Side-chain changes in a minibinder against HPr

The target is the phosphocarrier protein HPr from Bacillota: MAERKIVVTNETGLHARPAASLVQFVKNYPGDVKLVKDGKEANAKSIFNVMSLGISKGTEIGIIVEGEDEEAFADKLTDFIDNLSE

The starting design is a 76-residue helical minibinder: SLSPAERAQIAEIIDILDELIAFLENALATGRVDQELFPQLPDLVDLLAEDARRGPEAQRKAREIRRLIGEVLAQQ

Folding the sequences together gives this model.
């Protein structure tokens, strides 16, 4: 199990388009991926779960990755979120 | 003509639109709607409809979703 904590910095957070991009990025990873906000977990492969967390700019989130190459994927996902453009 | 990649993308979008329909139908049936998710749905459906603009089934489902959003709002 790999865990990371990051602060979302893009202007719109994880709304419709950034959330869709995140889900597409995660969907081909065979392991489990979860986002955590304020103790609430979302399956990062579900756009509705992600959008339901209400992640805006400045929100601190947890990333939990469990599966093959979980540490490497957690780093890639952290980098992906840090580079969201909207 | 639609490429295999476009057809696959549209099929994935239709699956998401079906989940949206189920979500909204449940909101109508229960009188309860997720207050964080619901306000984001108009932008989401517009995004998906644009990406699937060449899919007639996706367009029909997007129109149905817009009507359902209006019905949920009328309930609030």
């Amino acid at each position: 199990m790999a865990e990371r904590k990051i602060v979302v910095t893009n202007e719109t957070g994880l709304h419709a388009r950034p959330a869709a991009s995140l889900v597409q990025f995660v969907k081909n990873y065979p392991g489990d991926v979860k986002l955590v906000k304020d103790g609430k977990e979302a399956n990062a492969k579900s756009i509705f779960n992600v959008m339901s967390l209400g992640i805006s700019k400045g929100t601190e989130i947890g990333i939990i990755v469990e599966g093959e190459d979980e540490e490497a994927f957690a780093d890639k996902l952290t980098d992906f979120i840090d580079n969201l453009s909207e | 003509s639609l490429s295999p990649a476009e057809r696959a993308q549209i099929a994935e979008i239709i699956d998401i639109l079906d989940e949206l329909i189920a979500f909204l139908e449940n909101a109508l049936a229960t009188g309860r709607v997720d207050q964080e998710l619901f306000p984001q749905l108009p932008d989401l459906v517009d995004l998906l409809a644009e990406d699937a603009r060449r899919g007639p089934e996706a367009q029909r489902k997007a129109r149905e979703i817009r009507r359902l959003i209006g019905e949920v709002l009328a309930q609030q």

The site is mostly helical, with a hydrophobic patch around target I47, F48 and M51 beside a helix carrying R17, A20, Q24 and K27. The binder meets it with helices 1 and 2 and the loop between them. Every complex here is a computed model, and every outcome a prediction rather than a measurement. Each trial makes one change to the parent sequence, meaning the best binder so far.

1. L20->Q replaces a helix 1 leucine resting against target F48. The variant underperforms in silico. No reliable pose emerges, but a polar amide is probably a poor partner for the aromatic ring.

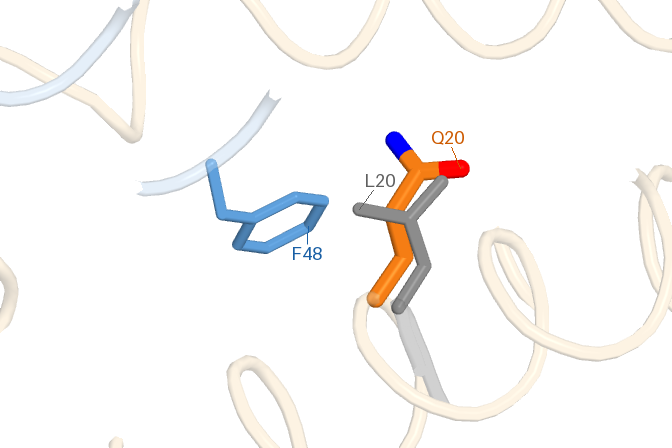
L20->Q beside target F48, with the old side chain gray, the new one orange and target residues blue. Here and below, any dashes link polar atoms that lie close in one sampled model; the text follows the consensus of the predictions, so the two can differ.

2. L47->F enlarges a helix 2 residue that touches target R17. The modelled interface improves, and the change is kept. Phenylalanine reaches both R17 and A20, and the pose shifts, bringing binder I16 against target V23 and letting binder E19 hydrogen-bond to the target I47 backbone. The gain may reflect both the broader side chain and the new seating.

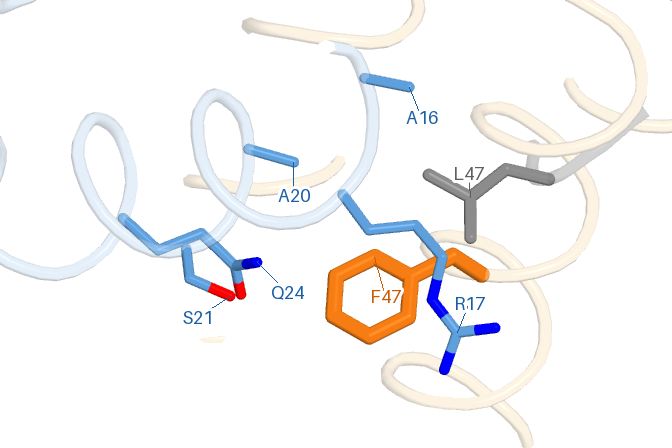
L47->F near target R17 and A20.

3. L41->R puts a charge on helix 2 where leucine contacts target F48. This is predicted to destabilize the complex severely. The binder cannot be placed with confidence, plausibly because burying arginine in a hydrophobic patch is costly.

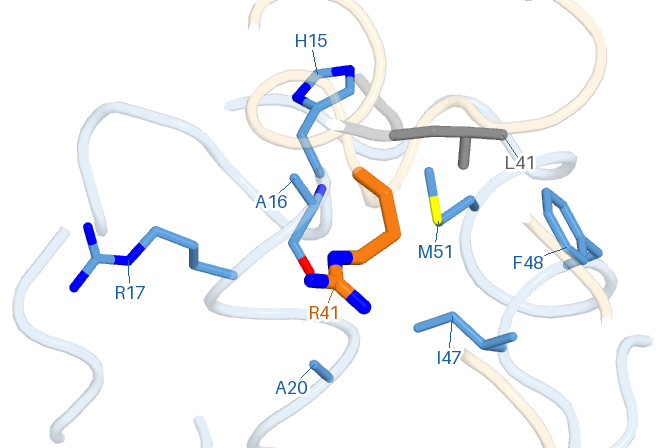
L41->R laid onto the parent's pose, near target I47, F48 and M51.

4. I16->Q alters a helix 1 residue lying against target V23 and I47. The modelled interface deteriorates. Glutamine hydrogen-bonds to target Q24 instead, which apparently does not repay the lost nonpolar packing.

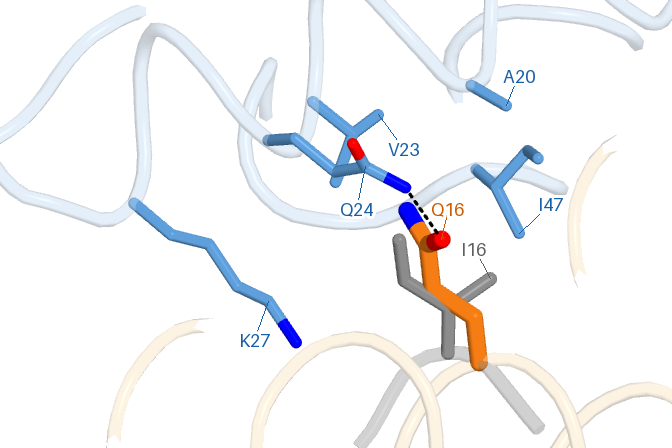
I16->Q among target V23, Q24 and I47.

5. Q40->Y replaces a helix 2 glutamine that touches target H15 and M51 and hydrogen-bonds to the A16 backbone. The variant underperforms badly in silico. It has no dependable pose; the rigid ring probably cannot reproduce the amide's fit.

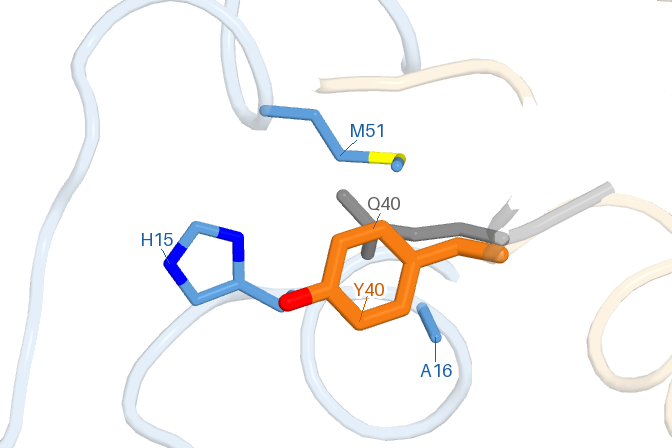
Q40->Y beside target H15, A16 and M51.

6. Q9->G removes a helix 1 side chain that only grazes target Q24. The modelled interface deteriorates sharply. Glycine makes no lasting contact, and binder D15, I16 and E19 each lose an interaction. Its flexibility may loosen the helix that presents them.

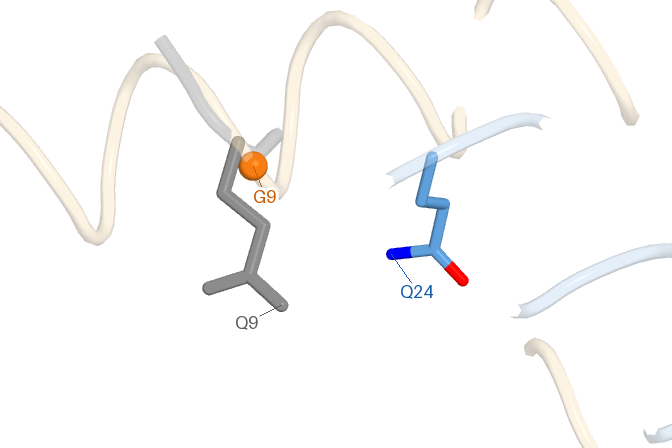
Q9->G near target Q24.

7. E12->I exchanges a helix 1 glutamate lying against target K27 for a branched hydrophobe. The change is predicted to stabilize the complex greatly and joins the parent sequence. Isoleucine covers target Q24 and K27, probably suiting the aliphatic stems of these polar residues. Binder D51 also gains a hydrogen bond to that glutamine.

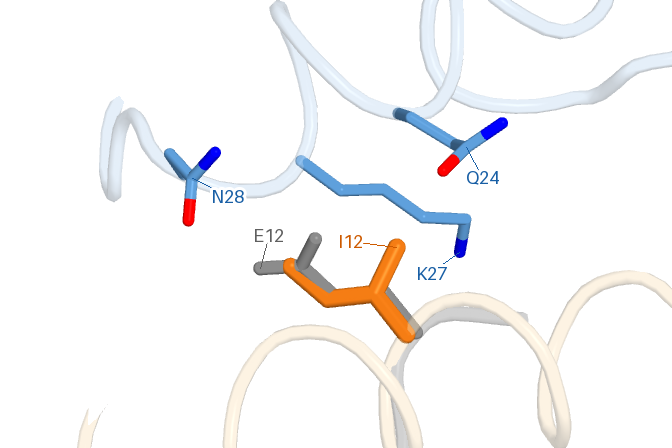
E12->I beside target Q24, K27 and N28.

8. E19->L replaces a helix 1 carboxylate that hydrogen-bonds to target S46 and the I47 backbone. In silico, the variant underperforms by a wide margin. Leucine merely brushes target I47 and F48, and binder I16 loses its packing, suggesting that the polar bonds hold this helix in place.

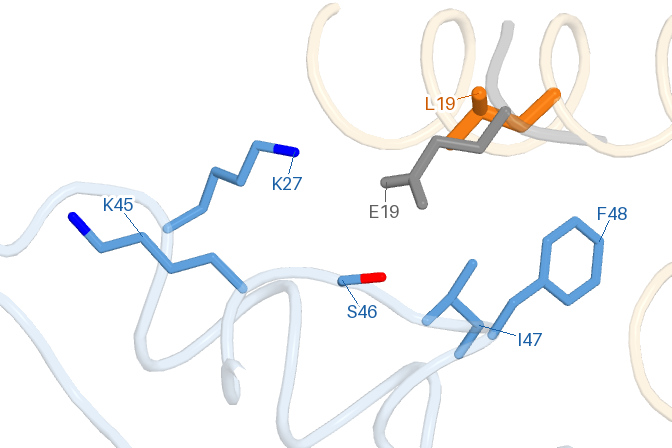
E19->L near target S46, I47 and F48.

9. F47->Q swaps the helix 2 ring covering target R17 and A20 for an amide. The modelled interface is about as good as before, and phenylalanine stays. Glutamine touches and hydrogen-bonds to R17, while binder L44 picks up target A20, which together may compensate for the ring.

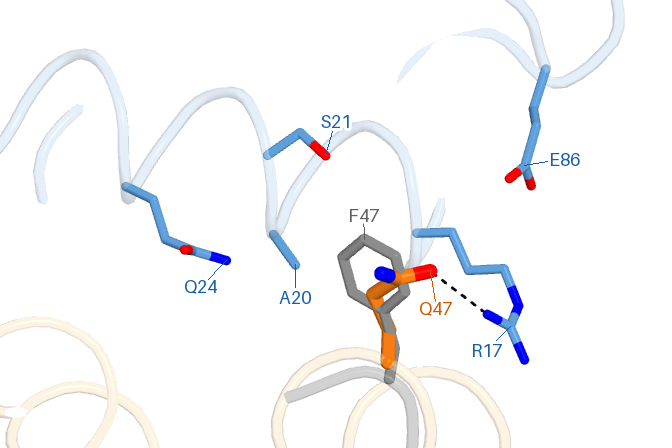
F47->Q near target R17 and A20.

10. L20->E introduces an acid where helix 1 meets target F48. This is predicted to destabilize the complex strongly. Glutamate hydrogen-bonds to target S46 and the backbone of I47 and F48, but binder E19 loses its own backbone bond. The neighboring acids may compete, and the new bonds probably do not cover the cost of desolvating a charge.

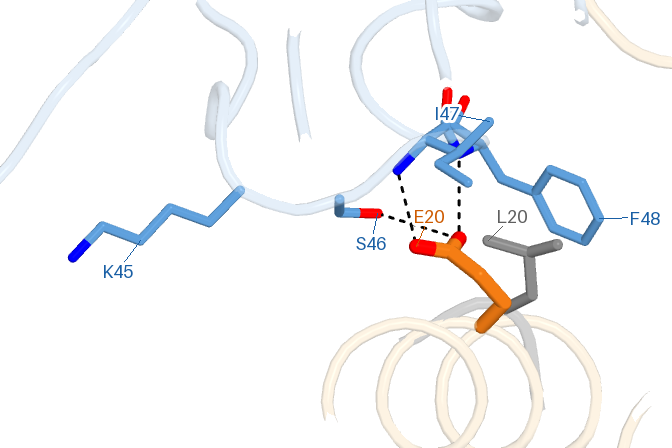
L20->E near target S46, I47 and F48, with the parent laid onto the new pose.

11. I12->S shortens the helix 1 residue spanning target Q24 and K27. The modelled interface deteriorates. Serine reaches only K27, and binder D51 loses its hydrogen bond, so a small polar group seems to cover too little of this surface.

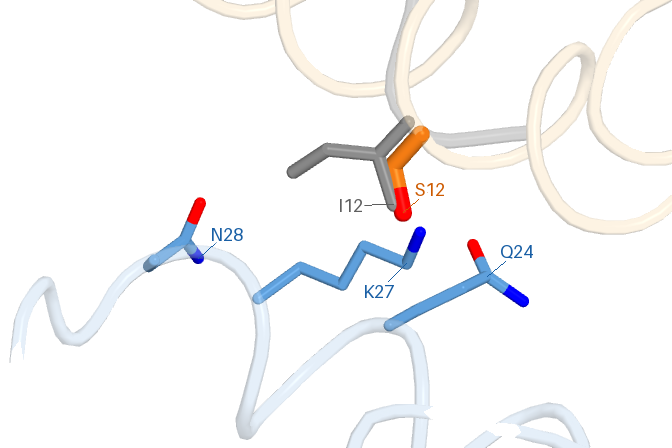
I12->S beside target Q24, K27 and N28.

12. D51->Q lengthens and neutralizes a helix 2 residue hydrogen-bonded to target Q24. The variant outperforms the parent sequence in silico and replaces it. Glutamine keeps the same partner, so the contacts do not explain the gain; the longer, uncharged side chain may make the bond more comfortably.

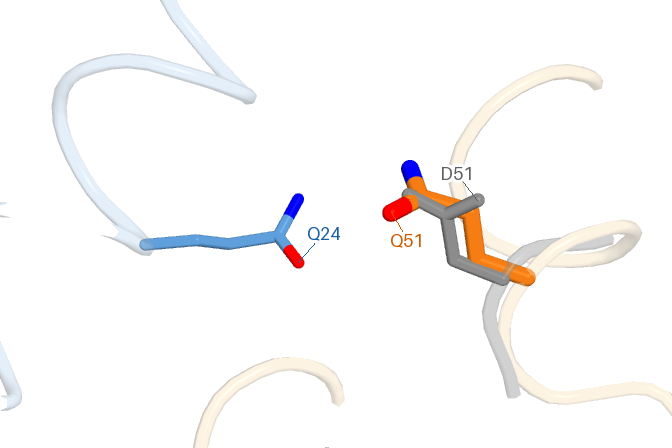
D51->Q beside target Q24.

13. E36->R reverses the charge of a loop residue with no persistent target contact in the parent sequence. Predicted stability is essentially unchanged, and the change is not kept. Arginine just skims target S52, probably too lightly to matter.

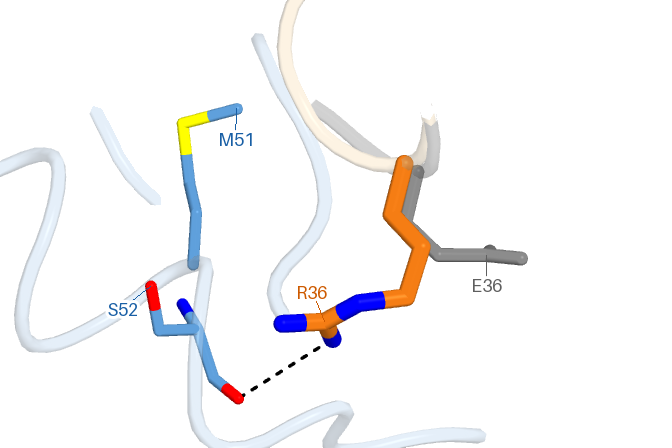
E36->R near target M51 and S52.

14. I12->F places a ring on helix 1 where isoleucine meets target Q24 and K27. The modelled interface deteriorates markedly. Phenylalanine retains both partners and adds target V23, but binder I16 loses that valine and binder E19 loses its hold on target I47. The ring appears to gain its contact at their expense.

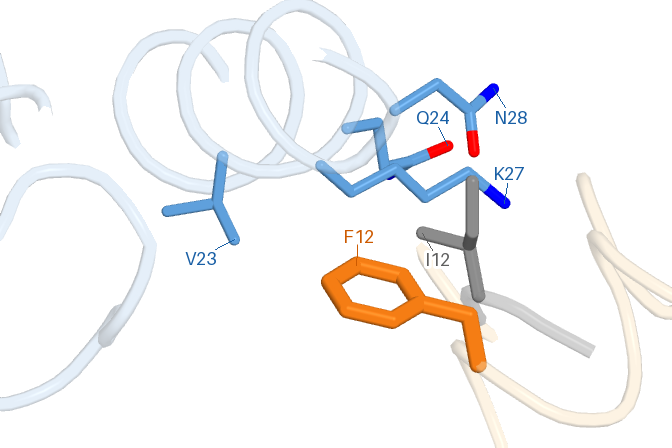
I12->F among target V23, Q24 and K27.

15. L73->R alters a helix 3 residue that makes no regular contact with HPr. The variant performs comparably in silico, and leucine stays. Arginine does not engage the target either, which probably explains the tolerance.

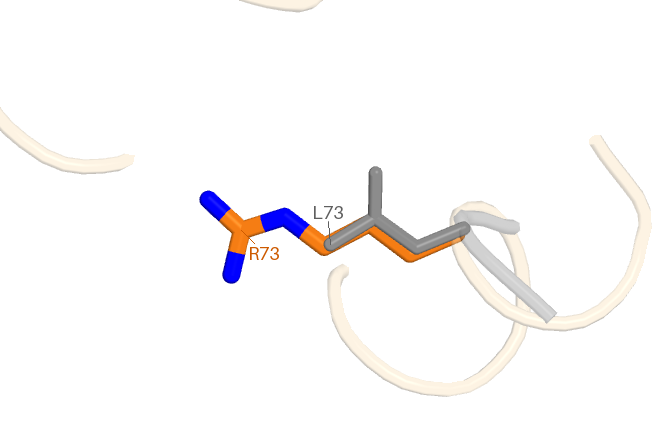
L73->R, with no target residue close enough to be drawn.

16. F47->E substitutes an acid for the helix 2 ring against target R17 and A20. The change is predicted to destabilize the complex substantially. Glutamate forms a salt bridge with R17 but gives up A20, while binder D43 loses its own bridge to that arginine. The likely net effect is less packing and no extra ion pair.

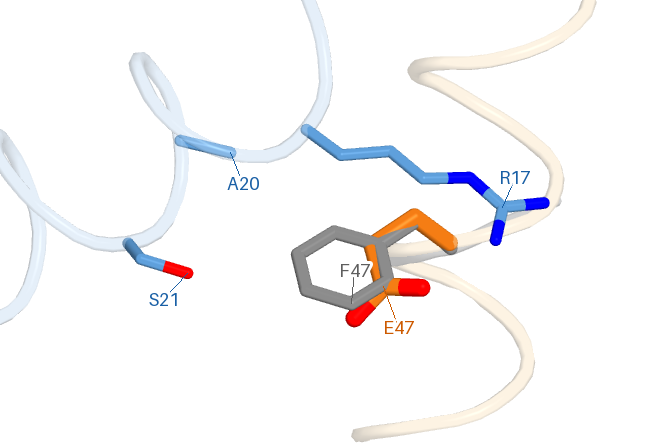
F47->E near target R17, A20 and S21.

17. F23->M gives a flexible side chain to a helix 1 position touching target F48. The modelled interface holds roughly level, and the parent sequence stands. Methionine keeps the contact, although binder L20 and L41 lose theirs, so an aromatic ring seems dispensable here.

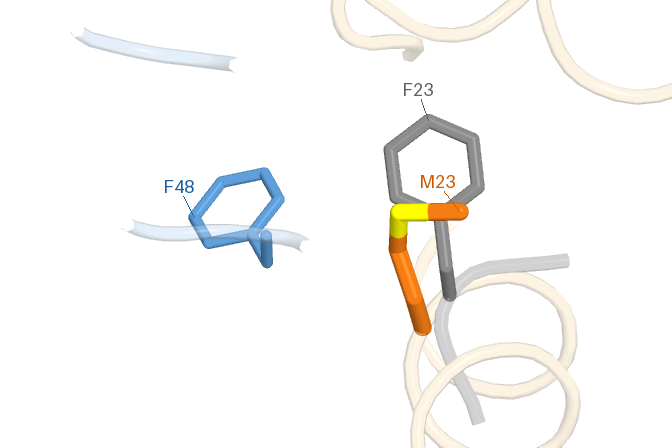
F23->M beside target F48.

18. L48->W enlarges a helix 2 residue in marginal contact with target A20 and Q24. The variant underperforms heavily in silico. Tryptophan lies against target A20 and I47 and hydrogen-bonds to Q24, but binder I16 and E19 both lose contact with target I47. The indole probably crowds them out.

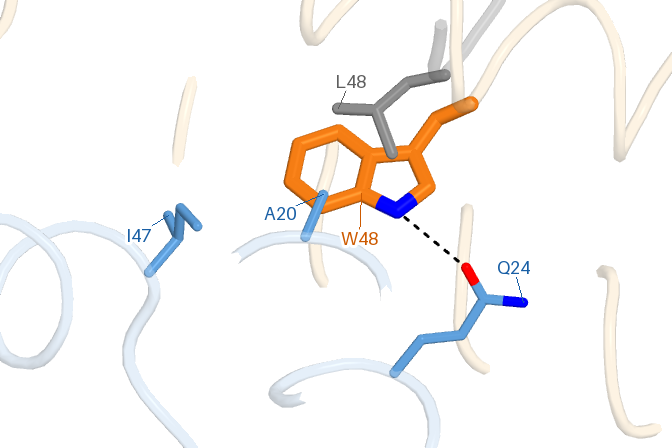
L48->W among target A20, Q24 and I47.

19. I12->E restores the starting residue where helix 1 contacts target Q24 and K27. The modelled interface deteriorates. Glutamate touches K27 and hydrogen-bonds to target N28 but leaves Q24, again suggesting that compact nonpolar packing is worth more here.

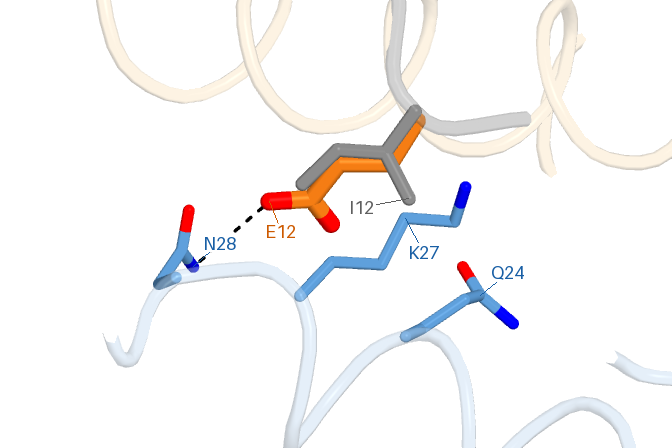
I12->E beside target Q24, K27 and N28.

The best design comes from trial 12 and carries E12->I, L47->F and D51->Q. It far outperforms the start in silico, with a confidently predicted interface: SLSPAERAQIAIIIDILDELIAFLENALATGRVDQELFPQLPDLVDFLAEQARRGPEAQRKAREIRRLIGEVLAQQ

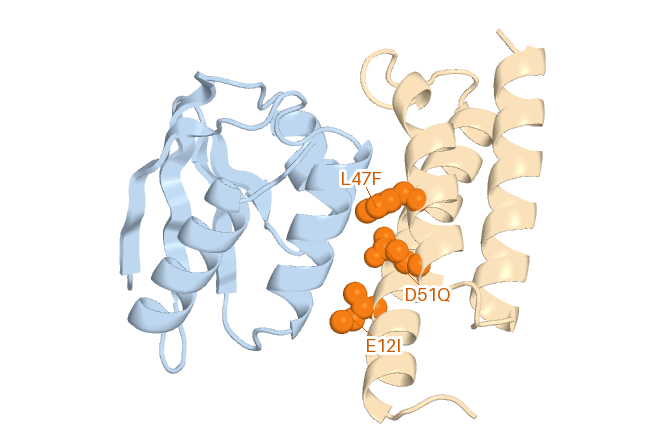
The final complex, with the target pale blue, the binder pale orange and side chains that differ from the start as orange spheres.

The predictions favor a binder that surrounds target F48 with nonpolar side chains, here L20, F23, L37 and L41, with methionine tolerated at 23. They also favor medium-sized hydrophobes at binder positions 12 and 16, the first against target Q24 and K27, the second against V23 and I47. Binder position 47 does best with phenylalanine or glutamine against target R17, while binder L44 covers target A16.

The favored polar contacts are specific: binder E19 and Q40 bond to the target backbone at I47 and A16, binder D43 pairs with target R17, and binder Q51 bonds to target Q24. The models argue against polar or charged replacements for the hydrophobes at binder positions 12, 16, 20 and 41, a competing acid at 47, glycine at 9 and leucine at 19. They also disfavor bulky aromatics at 12, 40 and 48, and more generally any new contact that displaces a well-placed neighbor.